Minibinder designs against a KaiC-like domain-containing protein

A leucine set among acidic residues marks this site on the KaiC-like domain-containing protein from a Candidatus Woesearchaeota archaeon. The binder has 63 residues and meets it with two helices. All structures and binding changes here are computed, and none is confirmed by measurement.

Target sequence: MEEHLRKKIEEVPKKGVILFICSPDRYNETRNFILKIWTETFSKRGIYLSLNRPYENLIQNFSQSKIDHSQLFFLDNVSRSESDVDNCYFLGSDLKKLHLSLCSSVKEKSPDFMLMDSLNDLFLEDENRAKKLLEEYIKKAKVNEINGLILLIKEPIIDEIIDVHKQDIDNVVEVY

Starting binder: SRRRRERKLELARLIFQRVASRLRAYRREHPNPNSPQSRLERRELVRWMDRMLRRAAELLAAA

Modelled complex:
């Protein structure tokens, strides 16, 4: 089972916009395989946009799961902080600041990929802001030729988001 | 319309389910709730829960 999932993710082209849709019980495993494959197997450098988890908790989790996060720069949309740290900008749920920080980090870090994790809760909180963020994320990936990864948990409410952006998504990987 | 009212009620229901699910996940992942990491995640969870519950109240009021 794990080797099937790993191989399925490993075979995905490392270019374009890729949508990963997973069941809730497969979310952590899917995220971890994405990161291990992109950073370790293919030696890619990335930007991790965290919409739901603080940077410090992600780092602890990745260390415990033996995920090498040294190749990642983090955009933490959860935590509030007056000062950034070496590998993280703290955005405090400010979408205007998120847009500016995404633009600047793409230019400064020249990443091979980006990962948006995950839009589900923001969509419930503010559907229009979630749609706008996704649109801007996809545009940034395409304009800068960055491998744009999108991780979503499968539920009926996100089907509309998928349908609207279907033409802009190059690959869909379903993990149920 | 009836369809729009029903959608607002469904969204509110989903929000309550998501809040409950996140709280259960937090308790499962943090058996010692007093560690620095557990306290940080709880603080941010409480802020998120407040925003989500305000959103649900808005949906219910408009339904």

That leucine is the target's L124, with D121, E125, E127 and E155 around it. The binder's first helix runs past it from I157 to R53, while the second spans N57, V78, R80 and E125. Each design modifies the running best, initially the starting binder, and substitutions always refer to binder positions.

Design 1. R18D is likely a major setback. The first-helix arginine forms salt bridges with the target's D121 and E155 and lies against L124, whereas the variant has no reliable pose. Aspartate would put a negative charge beside two carboxylates, so repulsion is a plausible cause.

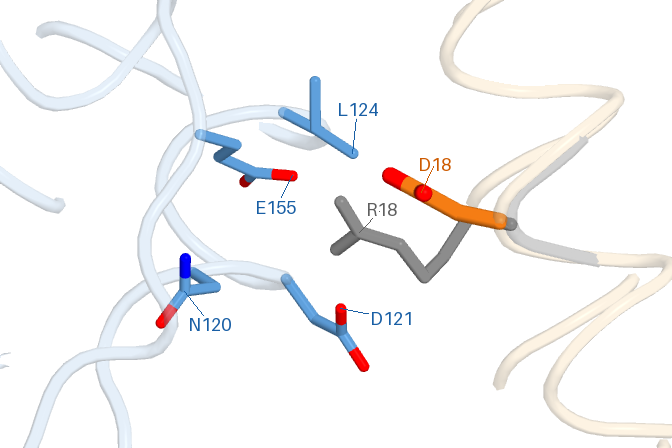
R18D, laid onto the earlier pose, near the target's D121, L124 and E155, with the old side chain gray, the new one orange and target residues blue. Here and below, any dashes link polar atoms that lie close in one sampled model; the text counts only contacts that most of the models share.

Design 2. The I15V, E29R, E41Y variant is set against the running best, and its predicted binding is indistinguishable. Position 15 grazes the target's L124 either way. Both glutamates give up salt bridges to the target's R53: the new arginine brings a like charge close, and the tyrosine rests on P54. The bridges appear dispensable, though gains could mask losses.

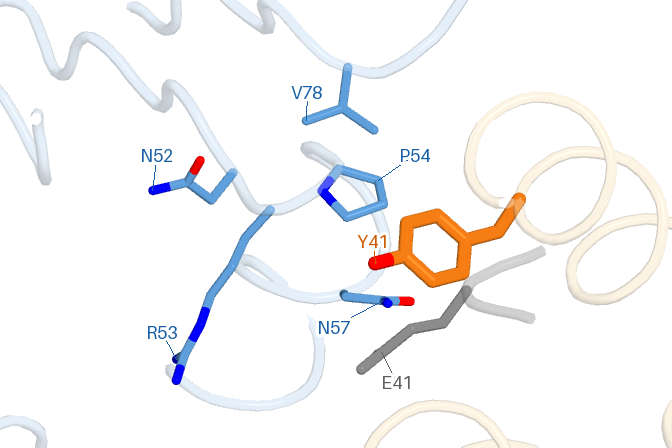
E41Y with the target's R53, P54 and N57.

Design 3. Given R7L, R51L and R55Y, the model would expect greatly diminished binding. The binder's R7 pairs with the target's E127, R51 pairs with E125, and R55 lies against E125. The variant cannot be placed with confidence. Stripping three positive charges from opposite an acidic patch probably hurts, but no single substitution can be blamed.

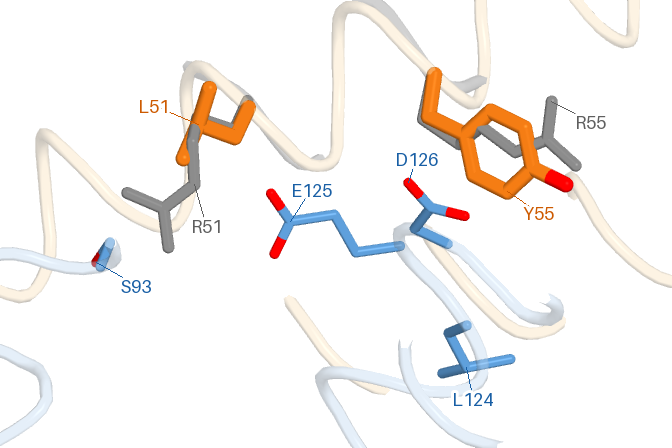
R55Y and R51L, laid onto the earlier pose, near the target's L124, E125 and D126.

Design 4. Here E41S, in the second helix, is examined, and computed binding is essentially unaffected. The glutamate's salt bridge to the target's R53 and hydrogen bond to N57 give way to glancing contact with P54 and N57. These polar links seem to add little, perhaps because water competes for them.

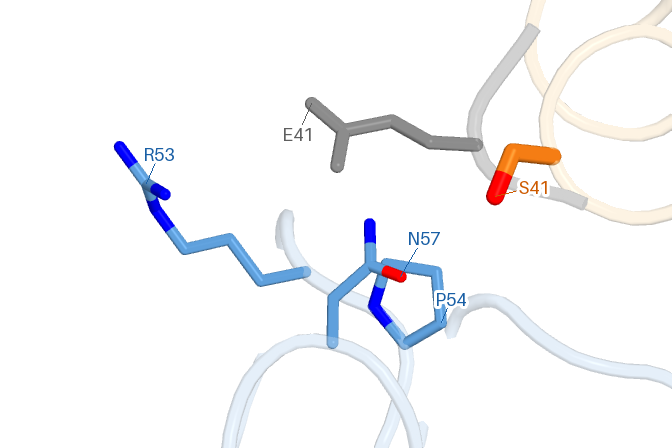
E41S with the target's R53, P54 and N57.

Design 5. With E10W in place, predicted binding is stronger than for the running best. The first-helix glutamate has no lasting contact, while tryptophan lies against the target's I157 and E160. Its broad ring probably buries nonpolar surface, and a negative charge also leaves an acidic neighborhood. E10W is carried forward.

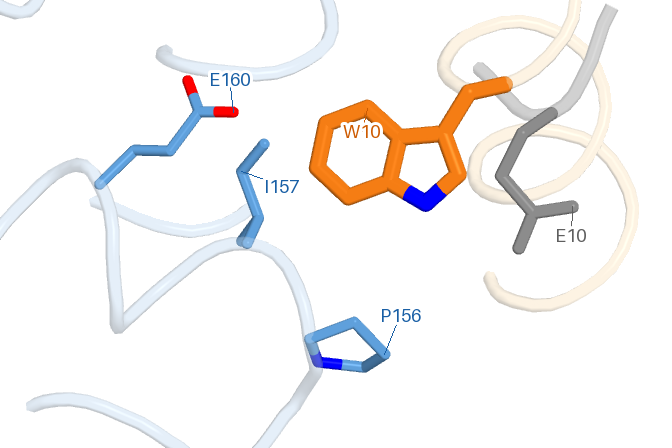
E10W with the target's P156, I157 and E160.

Design 6. Against the target, the R43M form is predicted to perform worse than the running best. Neither side chain at this second-helix position keeps a steady hold on the target. Elsewhere, the binder's W10 leaves the target's E160 and its R51 settles against E125, but the contacts do not clearly explain the decline.

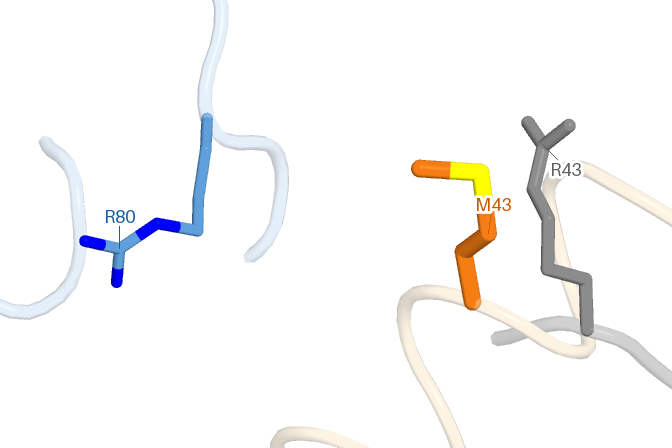
R43M with the target's R80.

Design 7. L11Q is likely a setback. The first-helix leucine only brushes the target's L124, E127 and I157. Glutamine hydrogen-bonds to the L124 backbone and contacts I157, while the binder's W10 shifts from E160 toward P156. The new bond may not repay the cost of shielding a polar amide from water.

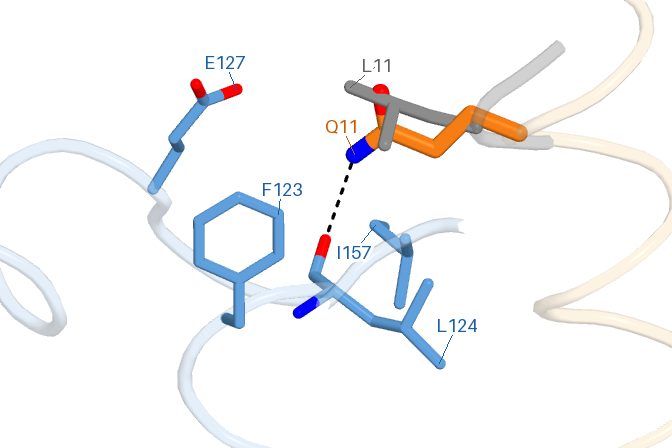
L11Q with the target's L124, E127 and I157.

Design 8. Compared with the running best, the L14Y, E29K, E41T variant has far inferior modelled binding. The binder's L14 covers the target's L124, P156 and I157; tyrosine keeps L124 but trades the others for E155, including a hydrogen bond. The lysine loses a hydrogen bond to the target's N28 and approaches positive R53, with which the threonine cannot form a salt bridge. Since design 2 tolerates changes at 29 and 41, tyrosine is the main suspect, though it is not tested alone.

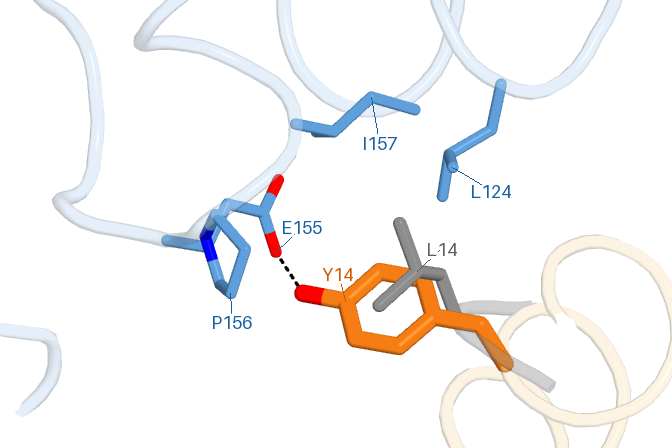
L14Y with the target's L124, E155, P156 and I157.

Design 9. Given L11W, R18Y and R22D, the model would expect sharply reduced binding. No dependable pose emerges. The binder's R18 and R22 both pair with the target's D121, and the variant removes both charges while adding an acid nearby. Two new rings might also crowd the target's L124, but these effects cannot be separated.

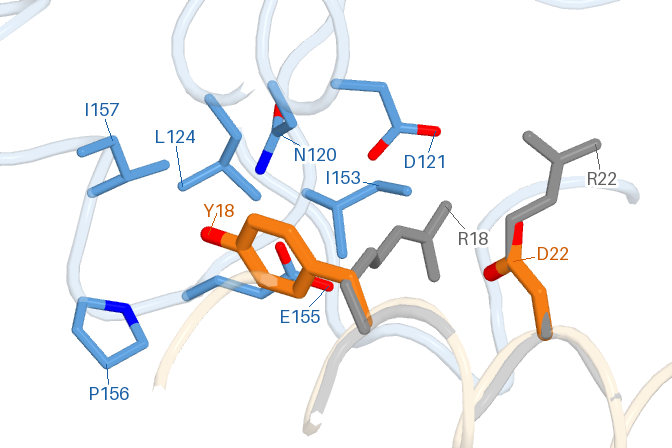
R18Y and R22D, laid onto the earlier pose, near the target's D121, L124 and E155.

Design 10. Here Q37L is examined, and predicted binding is enhanced. The second-helix glutamine barely reaches the target's Q60 and Q64. Leucine nestles against E56 and Q60, and its backbone hydrogen-bonds to N57. The binder's L40 also gains the target's P54, and its R22 bonds to the N52 backbone. Polar side chains have nonpolar stems, which leucine plausibly covers. Q37L is carried forward.

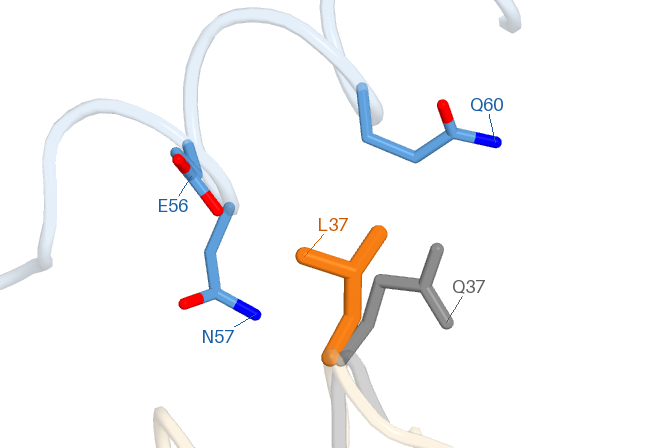
Q37L with the target's E56, N57 and Q60, the old binder laid onto the new pose.

Design 11. With R18L in place, computed binding is about the same as for the running best. Leucine gives up the salt bridges to the target's D121 and E155 but fits against L124 and E155. Packing can apparently stand in for charge here, which suggests that design 1 suffers from more than lost salt bridges. The running best keeps arginine.

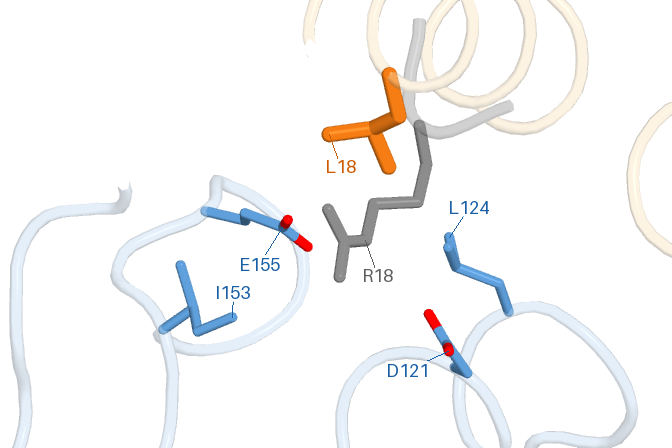
R18L with the target's D121, L124 and E155.

Design 12. The R18H form is expected to perform on a par with the running best. Histidine replaces the salt bridges with hydrogen bonds to the same target residues, D121 and E155, and stays against L124. The binder's R22 loses its links to the target's N52 and D121. The exchange seems even, and arginine stays.

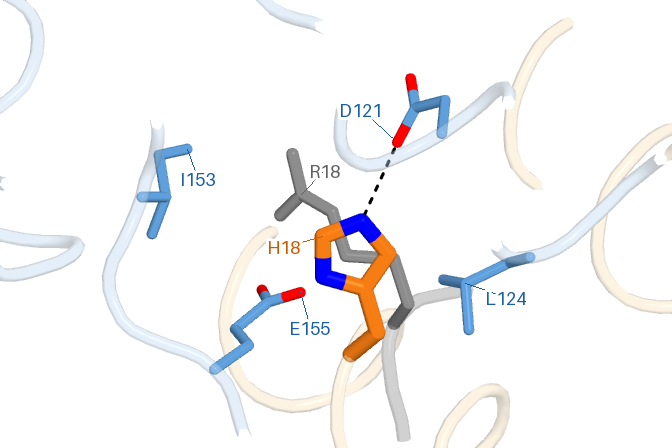
R18H with the target's D121, L124 and E155.

Design 13. The combination of R18W, L37A and L40I is likely a severe setback. Tryptophan spreads over the target's N120, D121, L124, I153 and E155 but forms no salt bridges. The binder's L37 and L40 cover the target's P54, E56 and Q60 between them, whereas alanine and isoleucine make no lasting contact. Either that lost packing or the bulky ring could be responsible.

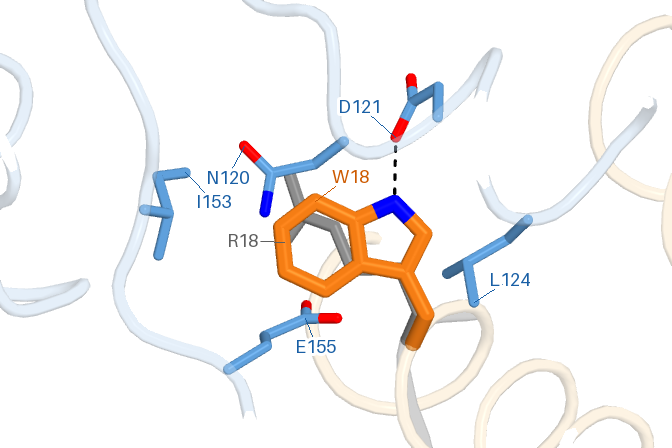
R18W with the target's N120, D121, L124, I153 and E155.

Design 14. Set against the running best, the L14I, R18H, E44N variant is indistinguishable in predicted binding. Isoleucine retains leucine's contacts with the target's L124 and P156, and histidine again bonds to D121 and E155. Asparagine, in the second helix, keeps the target's P54 and trades V78 and S79 for a hydrogen bond to the N52 backbone. These look like even trades, and none is adopted.

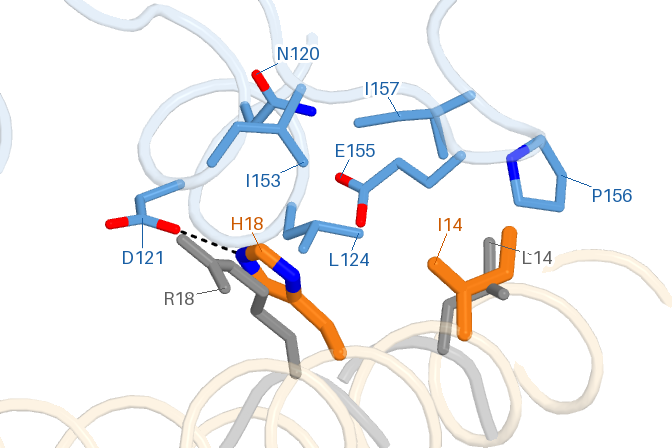
R18H and L14I with the target's D121, L124, E155 and P156.

Design 15. Given R22N, the model would expect diminished binding. The first-helix arginine spans two parts of the target, pairing with D121 and hydrogen-bonding to the N52 backbone. Asparagine holds neither, probably because it is short and uncharged, and the binder's E41 and E44 also lose some packing.

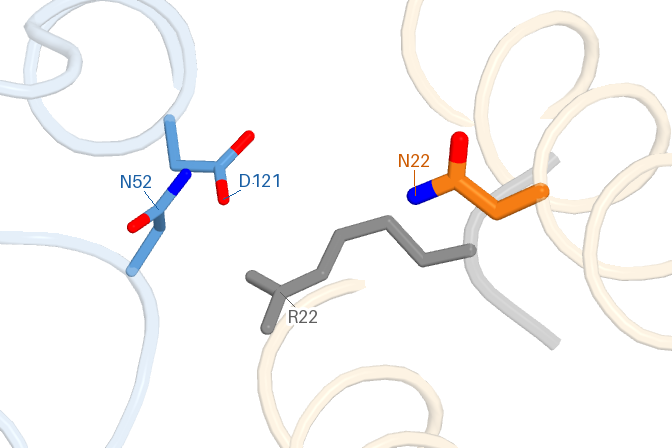
R22N with the target's N52 and D121.

Design 16. Here L14I, R18H and W48T are examined together, and modelled binding is enhanced. Isoleucine keeps the target's P156 but leaves L124, while histidine bonds to D121 and E155. Threonine, like the tryptophan it replaces, contacts the target's D121. The binder's M52 now reaches D121 too, and its R55 meets L124 and the F123 backbone. A smaller residue at 48 may let the second helix settle closer. Comparison with design 14 points toward W48T, but that design also carries E44N, so the credit is uncertain. All three are carried forward.

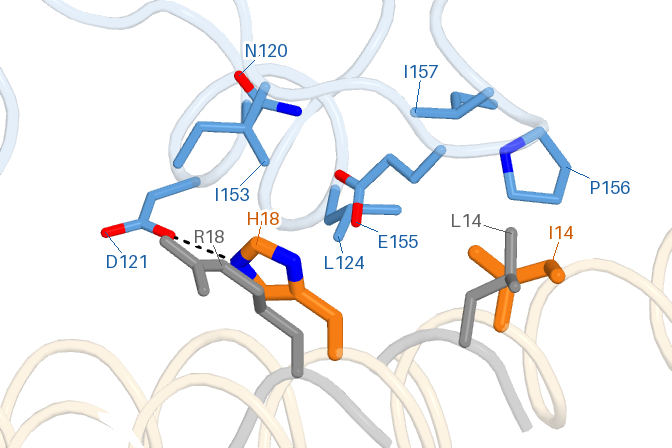
R18H and L14I with the target's D121, L124, E155 and P156.

Design 17. With L23I, E29R and E44N in place, predicted binding is about the same as for the running best. Position 23 stays clear of the target. The arginine loses glutamate's links to the target's N28 and R53 but lies against R53, and the asparagine keeps P54 and V78 while releasing S79. The new packing may offset the lost bonds.

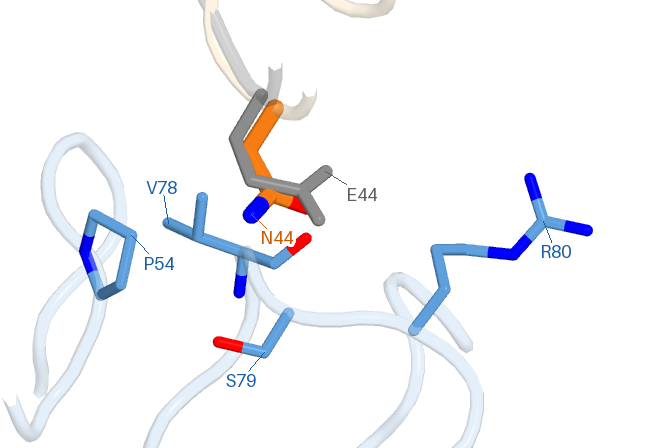
E44N with the target's P54, V78 and S79.

Design 18. The E29R form is predicted to perform on a par with the running best. Again a hydrogen bond to the target's N28 and a salt bridge to R53 give way to packing on R53. Even reversed charge is tolerated, perhaps because this end of the first helix is exposed to water.

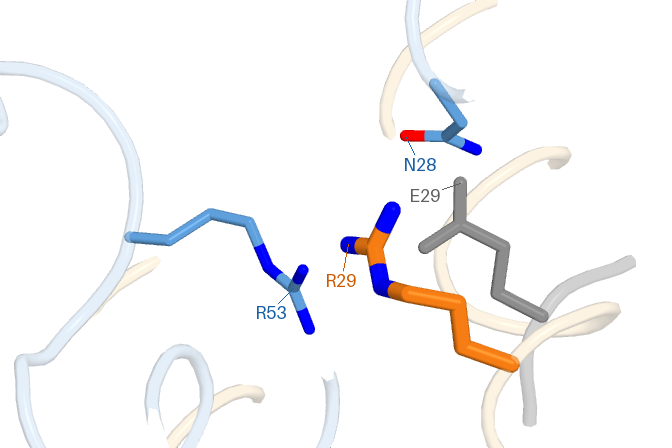
E29R with the target's N28 and R53.

The best overall is design 16, carrying E10W, L14I, R18H, Q37L and W48T. Its modelled interface is confident, and its predicted binding is far better than the starting binder's.

Final binder: SRRRRERKLWLARIIFQHVASRLRAYRREHPNPNSPLSRLERRELVRTMDRMLRRAAELLAAA

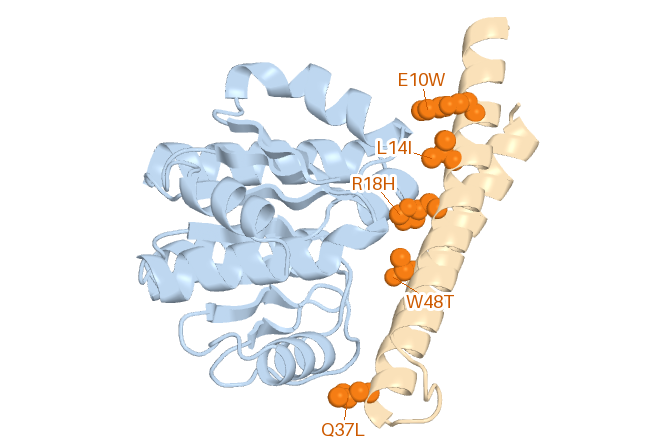
The final complex, with the target pale blue, the binder pale orange and side chains that differ from the start as orange spheres.

The predictions favor nonpolar packing at both ends of the site. Binder position 10 suits tryptophan against the target's P156 and I157, with leucine at 11 and leucine or isoleucine at 14. At the other end, leucines at binder positions 37 and 40 cover the target's P54, E56 and Q60.

Across the acidic center, the predictions favor arginine at binder position 22 and, on evidence from a grouped change, at 7, 51 and 55. Position 18 accepts arginine, histidine or leucine. Threonine at 48 is favored in the company of isoleucine at 14 and histidine at 18. Binder positions 29 and 41 tolerate losing their salt bridges to the target's R53.

The predictions argue against aspartate at binder position 18, glutamine at 11, asparagine at 22 and, for unclear reasons, methionine at 43. Large aromatics at 11, 14 and 18 also deserve caution, although each is seen only alongside other substitutions.